# Fitting a nanobody to the β-sheet of CyaY

A tryptophan lay exposed on the β-sheet of the target, the iron-sulfur cluster assembly protein CyaY from Moritella. It shared that face with isoleucines and an alanine, bordered by polar loops and acidic side chains.

Target sequence: MTDSEFHQQVDELLISFEEIIDDSDVELDYENSNSILTLYCRDGSQIILNKQTPLHQIWVATKTNGHHFELIHDVWVDNRTQQVLSAVLTDAVKNQGGENVSF

Starting nanobody: EVQLVESGGGLVQPGGSLRLSCAASGRTSGTYMKGWYRQAPGKGRELVAGIFVVNDDTGYADSVKGRFTISRDNAKNTLYLQMNSLRPEDTAVYYCAFLTVSPDRYTRGVKVYWGQGTLVTVSS

Modelled complex:
């Protein structure tokens, strides 16, 4: 995967997450700047997604964990735990504020 | 307000080792990731290694995997980079960084605090 392909896929992915939040009734604010998407959860904690272009990875910090996701067969997977990015975000938003959002 | 001071840079032969230190002072609340970046002459600053504050999970650029180790000492408020098997292409100014987010939901954004940098030169 080229750096350009990585940029395009991650940008589209982050936009899709923002659109999912925008279309929902949940109390979940976000900010995207400088290749960092920050979710502001109801309990006052954050979930932070960092685009790491030189590694072709998305680094995600939740209240309880840090994750490194890479693209494997069109799915973003944490190479240590085999967890899927969409599921990790869905669980983290629920755990950090009780909101149900399927990413 | 975080202040970061790097040390440990220097001149070393290929195959050698160096240990960089980053002493942190000031208010570190809201730091979610700490990292080492490097900048070679005429190039942009790039991530070398990062560590998540919450669980100490680490990540490395492919160019340094197996050779560099990031760690921290919470008692000394210090971040380290152990660099082994150094190569001439590792020559750069190395910066430590703390990536912070405000716990106050009315103050938004991520702020990156940088040190002044320490020069590493790998040359015979």
């Amino acid at each position: 995967m080229t750096d350009s392909e990585f940029h395009q896929q991650v940008d589209e992915l982050l936009i899709s997450f923002e659109e999912i939040i925008d279309d929902s009734d949940v109390e979940l604010d976000y900010e995207n700047s400088n290749s960092i998407l920050t979710l502001y959860c109801r309990d006052g904690s954050q979930i932070i997604l960092n685009k790491q272009t030189p590694l072709h990875q998305i680094w995600v910090a939740t209240k309880t964990n840090g994750h490194h996701f890479e693209l494997i067969h069109d799915v973003w997977v944490d190479n240590r735990t085999q967890q899927v990015l969409s599921a990790v975000l869905t669980d983290a938003v629920k755990n950090q504020g009780g909101e149900n959002v399927s990413f | 307000e975080v202040q970061l001071v790097e040390s440990g840079g220097g001149l070393v032969q290929p195959g050698g080792s160096l240990r960089l230190s980053c002493a942190a002072s000031g208010r570190t609340s809201g730091t979610y990731m700490k990292g080492w970046y490097r900048q070679a002459p005429g190039k942009g600053r790039e991530l070398v290694a990062g560590i998540f504050v919450v669980n100490d999970d680490t990540g490395y650029a492919d160019s340094v995997k197996g050779r560099f180790t990031i760690s921290r000492d919470n008692a000394k408020n210090t971040l380290y980079l152990q660099m082994n098997s150094l190569r001439p292409e590792d020559t750069a100014v190395y910066y430590c960084a703390f990536l912070t987010v405000s716990p106050d939901r009315y103050t938004r954004g991520v702020k990156v605090y940088w040190g002044q940098g320490t020069l590493v030169t790998v040359s015979s």

Every structure here was computed, and every binding outcome was inferred from those models rather than measured. All mutations were in the nanobody, and numbering runs sequentially along each chain, without an antibody scheme.

At the start, the nanobody's M33, L47 and F52 gathered around that tryptophan, target W59. CDR2 reached toward target N65 and R80, while CDR3 extended across target I48 and I36 to D29 and E31.

## M33→I + P103→V + V110→N

The variant M33→I + P103→V + V110→N was predicted to strengthen binding and became the running best. In CDR3, N110 kept valine's contact with target I36 and added a hydrogen bond to target T38, a natural pairing of amide and hydroxyl. In CDR1, I33 still rested on target W59, while V103 in CDR3 only grazed the surface, as proline had.

Elsewhere, binder D57 and T58 gained hydrogen bonds to target H68 and binder L47 reached target L55, although binder G109 lost its bond to target Y40. N110 offered the clearest chemical explanation, but its share was not isolated.

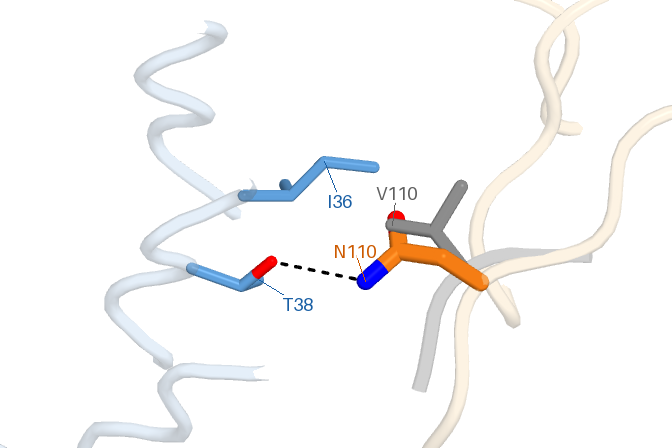
V110→N beside target I36 and T38, with the old side chain gray, the new one orange and target residues blue. Each close-up shows one of several predicted models, with close polar atoms joined by dashes; the discussion ignores those that don't recur across predictions.

## F52→D + G109→P

Predicted binding weakened sharply with F52→D + G109→P. The F52 ring in CDR2 had covered target W59, V60, A61, G66 and H67, whereas G109 in CDR3 had only brushed target E31 and Y40. The variant could not be placed reliably, so its contacts were unknown. Burying a carboxylate in place of a ring could have been costly, as could forcing proline on a flexible glycine backbone.

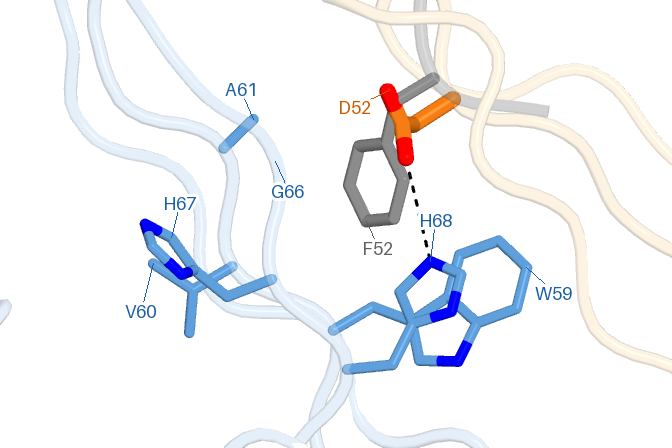
F52→D with target W59, V60, A61, G66, H67 and H68.

## D57→Q + V101→T + N110→L

Together, D57→Q + V101→T + N110→L were predicted to weaken binding greatly. In CDR2, Q57 traded the salt bridge to target R80 for a hydrogen bond, and both it and binder T58 lost their bonds to target H68. Binder L110 still touched target I36 but could not bond to target T38. In CDR3, T101 kept its packing and gained a hydrogen bond to target Q46, apparently too little to offset these polar losses.

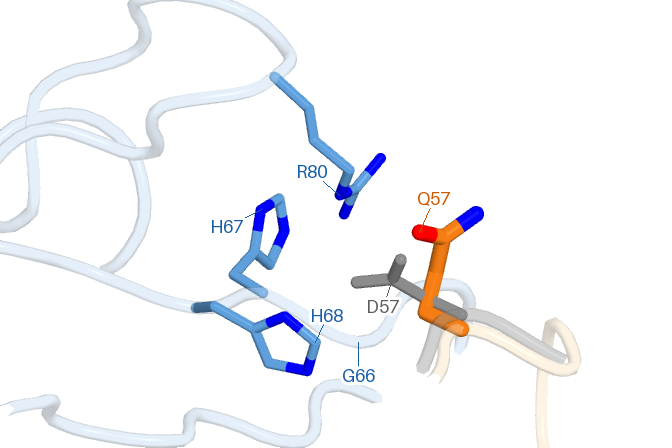
D57→Q near target H68 and R80.

## G59→H + S102→R + G109→L

With G59→H + S102→R + G109→L, modelled binding was much weaker, and no dependable pose emerged. Binder G59 had sat at the fringe of target L55 and W59, and the backbone of binder S102 had bonded to target Q46. Each mutation added bulk, including beside target E31 and Y40 at binder position 109, so crowding was a plausible cause.

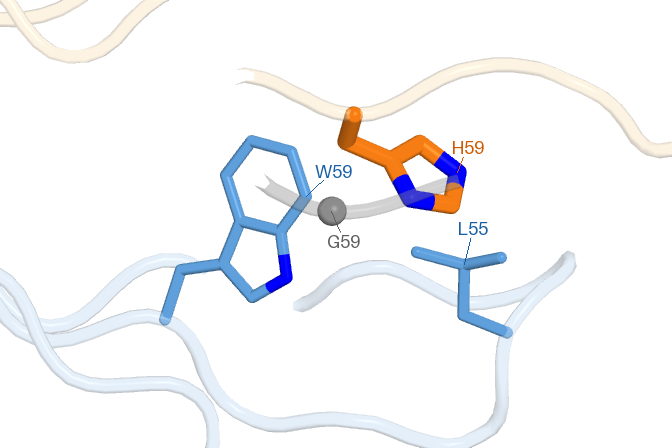
G59→H beside target L55 and W59.

## Y32→H + G50→A + G109→P

The combination Y32→H + G50→A + G109→P was predicted to weaken binding severely. In CDR1, Y32 had lain against target I48 and A61 and bonded to target N50; histidine, smaller and more polar, may have covered that patch poorly. The other mutations replaced glycines near target W59 and E31. Without a trustworthy model of the complex, the cause stayed open.

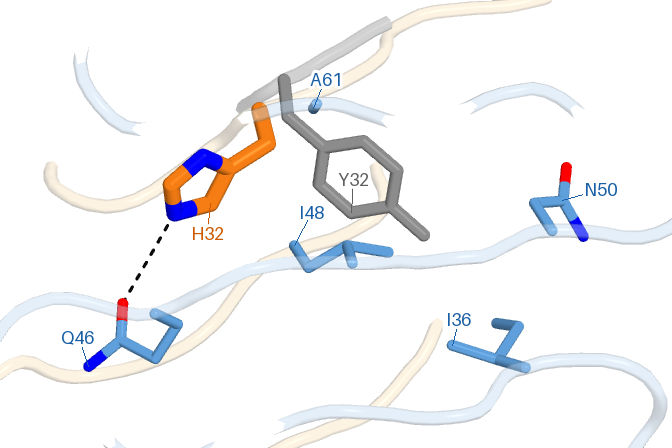
Y32→H with target I36, Q46, I48, N50 and A61.

## N55→D + K111→T

Predicted binding strengthened with N55→D + K111→T, and both mutations joined the running best. In CDR2, D55 stayed against target N65 and added a hydrogen bond to the backbone of target G66, while binder F52 lost touch with target H67. A carboxylate is a good acceptor for a backbone NH, which may explain the gain. Binder position 111 made no lasting target contact before or after, so the contacts could not account for any contribution from it.

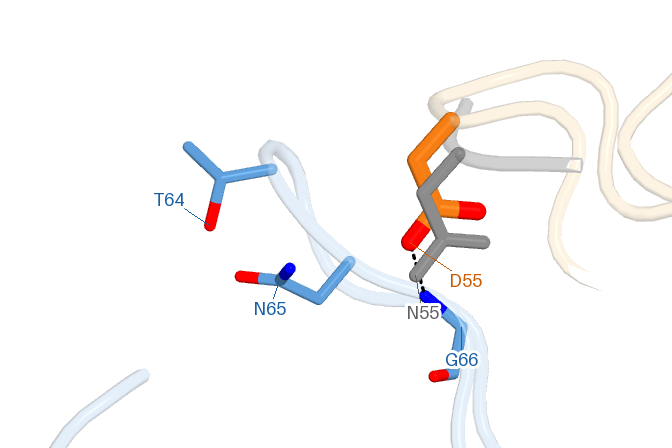
N55→D beside target T64, N65 and G66.

## V54→L + D55→R

The pair V54→L + D55→R weakened computed binding by a wide margin. Binder L54 kept target T64 but let go of N65. Binder R55 bonded to target N65 and the T64 backbone instead of G66, and binder D57 lost its bond to target H68. Despite some new CDR3 contacts, the longer side chains seemed to seat CDR2 less well against this target loop.

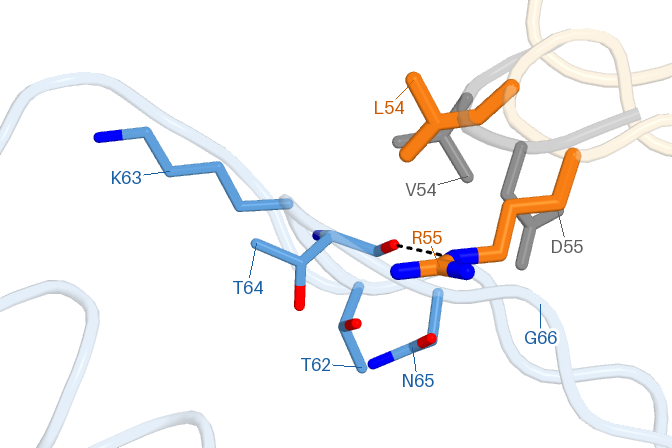
V54→L + D55→R along target T62 to G66.

## D55→T + R108→L

Introducing D55→T + R108→L was predicted to weaken binding heavily, and left the pose unresolved. Binder D55 had bonded to the target G66 backbone, while R108 in CDR3 had paired with target D29 and leaned on Y40. Threonine might not have reached that backbone, and leucine brought a hydrocarbon to an acidic edge. Either could have mattered.

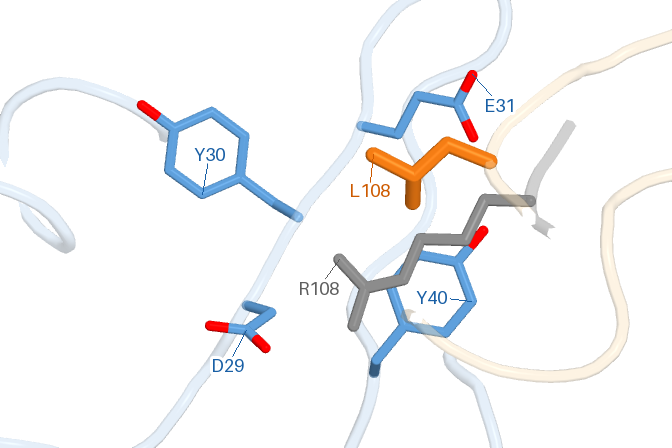
R108→L near target D29, Y30, E31 and Y40.

## Y32→S + L99→G

A large predicted weakening followed Y32→S + L99→G. Serine only skimmed target I48, giving up tyrosine's packing and its bond to target N50. In CDR3, L99 had lightly touched target N50 and Q52, and glycine kept no stable contact. Shortening both side chains probably left this part of the sheet poorly covered.

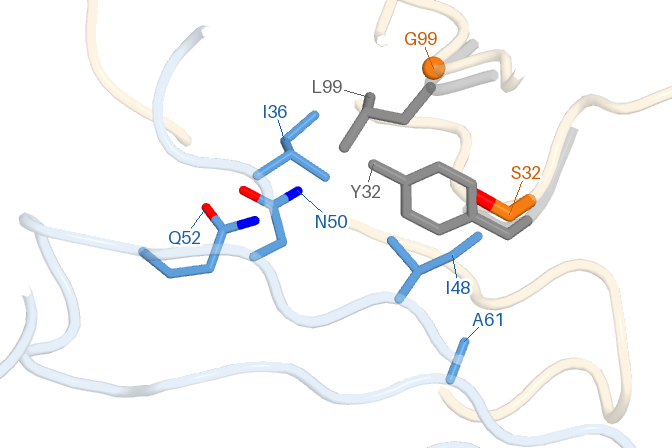
Y32→S + L99→G with target I36, I48, N50, Q52 and A61.

## Y32→F + R108→K

The variant Y32→F + R108→K was predicted to strengthen binding and took over as the running best. Lacking the hydroxyl, F32 gave up the hydrogen bond to target N50 and settled against target I36, I48 and N50, a largely hydrophobic patch suited to a plain ring. K108 lost arginine's salt bridge to target D29 and lay along target E31 and Y40.

Meanwhile, binder R105 gained a salt bridge to target E27 and contact with Y40, and the backbone of binder N110 bonded to target E31. The benefit could have come from the ring, the adjusted CDR3 or both.

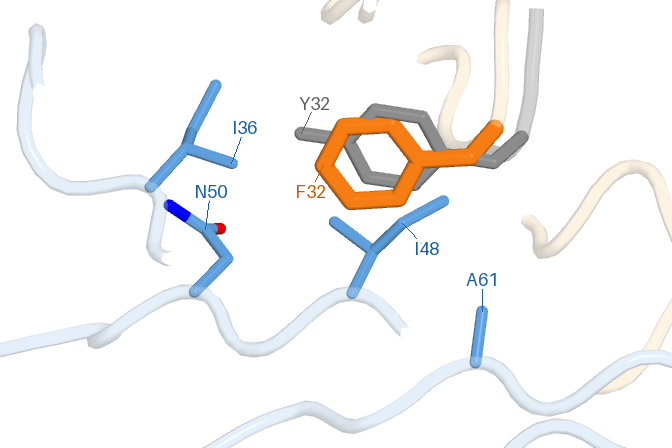
Y32→F against target I36, I48, N50 and A61.

## V54→L + N110→I

Modelled binding fell steeply with V54→L + N110→I, and the complex had no reliable arrangement. By then, binder N110 had been hydrogen-bonding to target S33, T38 and the I36 backbone, and through its own backbone to target E31 and N34. Isoleucine could not supply those side-chain bonds, a likely penalty, though the larger L54 beside target T64 and N65 may also have contributed.

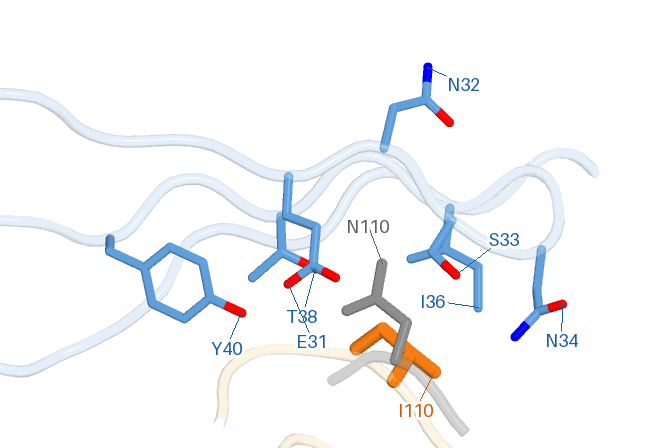
N110→I among target E31, S33, N34, I36 and T38.

## G50→S + F52→W

The mutations G50→S + F52→W were predicted to weaken binding substantially. Binder F52 had fitted against target W59, V60, A61, G66 and H68, with binder G50 just touching the same tryptophan. No credible pose was available to inspect, but enlarging both CDR2 residues may have overfilled the space.

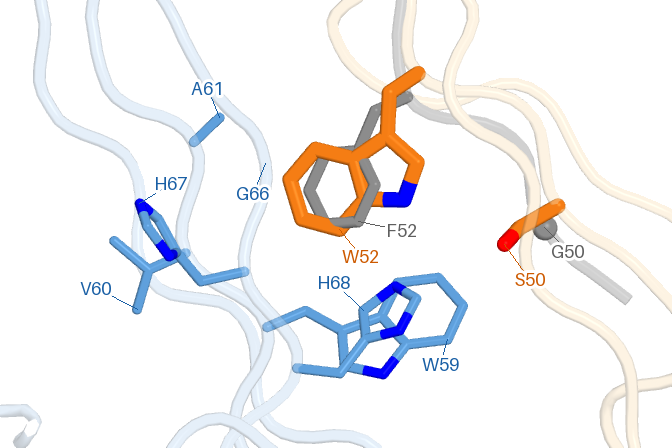
G50→S + F52→W with target W59 to A61 and G66 to H68.

## D55→Q + D57→W

For D55→Q + D57→W, computed binding was far weaker. Q55 remained against target N65 without the bond to G66. W57 lay on target H68 and R80 but replaced neither the hydrogen bond nor the salt bridge, and binder V54 came away from target T64 and N65. A new salt bridge from binder K108 to target D29 apparently could not make up for losing the short CDR2 carboxylates.

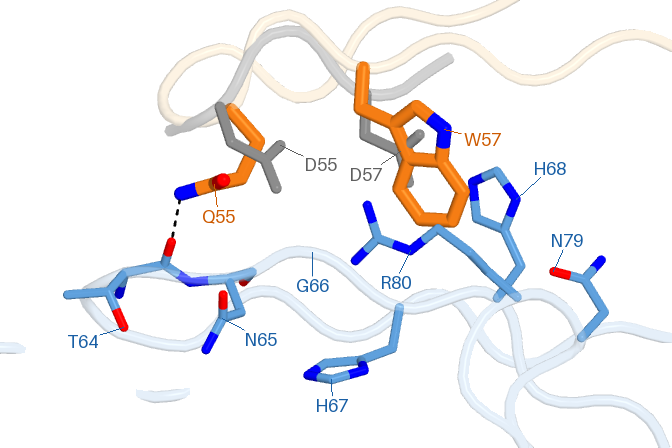
D55→Q + D57→W near target N65, G66, H68 and R80.

## F52→N + L99→T

Combining F52→N + L99→T was predicted to weaken binding markedly. Of the broad patch under phenylalanine, N52 retained only target G66, and framework L47 also lost target W59. Binder T99 met target I36 and binder D55 gained a salt bridge to target R80, while binder D57 lost its bond to target H68. The missing ring was the likeliest cause, although it was not tested alone.

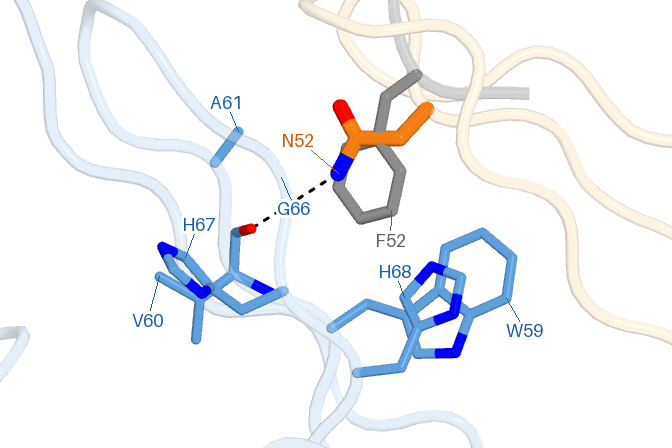
F52→N with target W59, V60, A61, G66, H67 and H68.

## D57→G + G59→A + N110→H

Binding was expected to weaken considerably with D57→G + G59→A + N110→H. H110 preserved most of asparagine's network, except the backbone bond to target E31, and binder A59 added packing against target W59 and H68. G57, however, abandoned target H68 and R80 entirely, which pointed to the lost aspartate without clearing the other mutations.

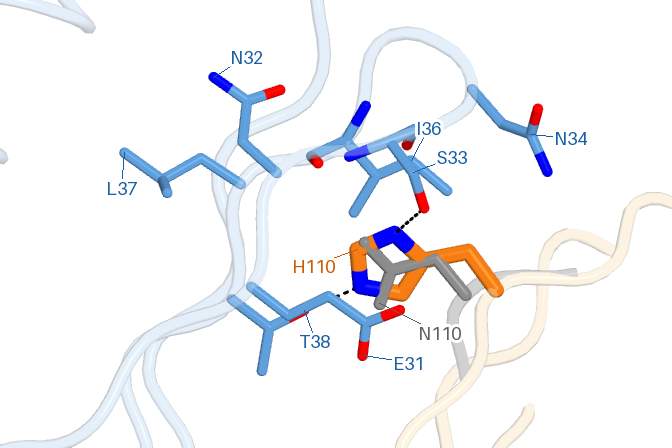
N110→H among target E31, S33, N34, I36 and T38.

## V103→A + N110→P

The variant V103→A + N110→P was predicted to weaken binding, though less drastically than the preceding one. A103 gained a backbone hydrogen bond to target Q46, but P110 held no persistent contact. Binder R105 lost its salt bridge to target E27, and binder K108 left target E31 and Y40. Proline has neither a side-chain amide nor a backbone NH, so it plausibly loosened this stretch of CDR3.

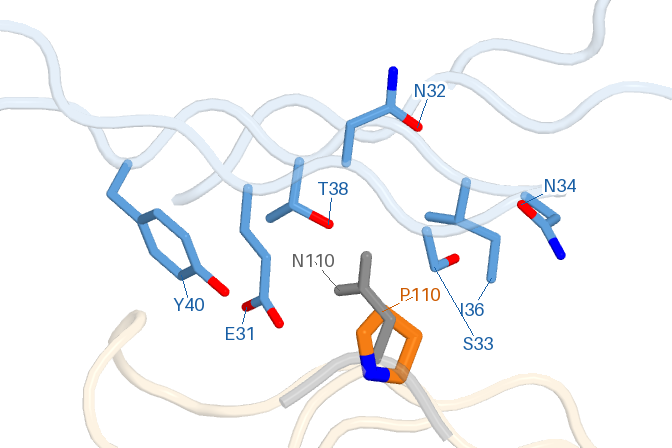
N110→P with target E31, S33, N34, I36, T38 and Y40.

## The final design

The overall best carried Y32→F + M33→I + N55→D + P103→V + R108→K + V110→N + K111→T. It was predicted to bind much more strongly than the starting nanobody, and its interface was modelled with confidence.

Final sequence: EVQLVESGGGLVQPGGSLRLSCAASGRTSGTFIKGWYRQAPGKGRELVAGIFVVDDDTGYADSVKGRFTISRDNAKNTLYLQMNSLRPEDTAVYYCAFLTVSVDRYTKGNTVYWGQGTLVTVSS

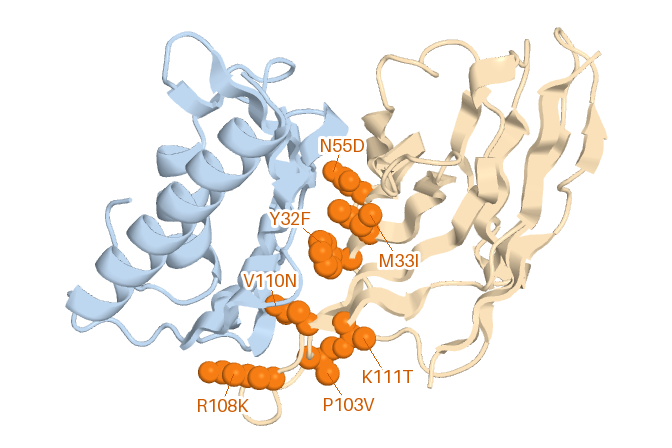
The final complex, with CyaY pale blue, the nanobody pale orange and side chains that differ from the start as orange spheres.

## What CyaY wants from a binder

Because mutations always came in groups, these preferences remain inferences. At the centre, the predictions favored hydrophobic cover of the right size: binder F52, I33 and L47 around target W59, and binder F32 and V101 over target I48. Variants with smaller, polar residues at binder position 32 or 52 fared poorly, as did the one with tryptophan at 52.

Around that core, they favored short polar side chains: binder D55 for the target G66 backbone, binder D57 for target H68 and R80, and binder N110 for the target stretch from E31 to T38. Basic R105 and K108 in CDR3 suited the target's acidic edge of E27, D29 and E31.

The predictions argued against replacing the binder's glycines at 50, 59 and 109, enlarging V54, removing either of those CDR2 carboxylates, or putting a hydrophobic residue or proline at 110.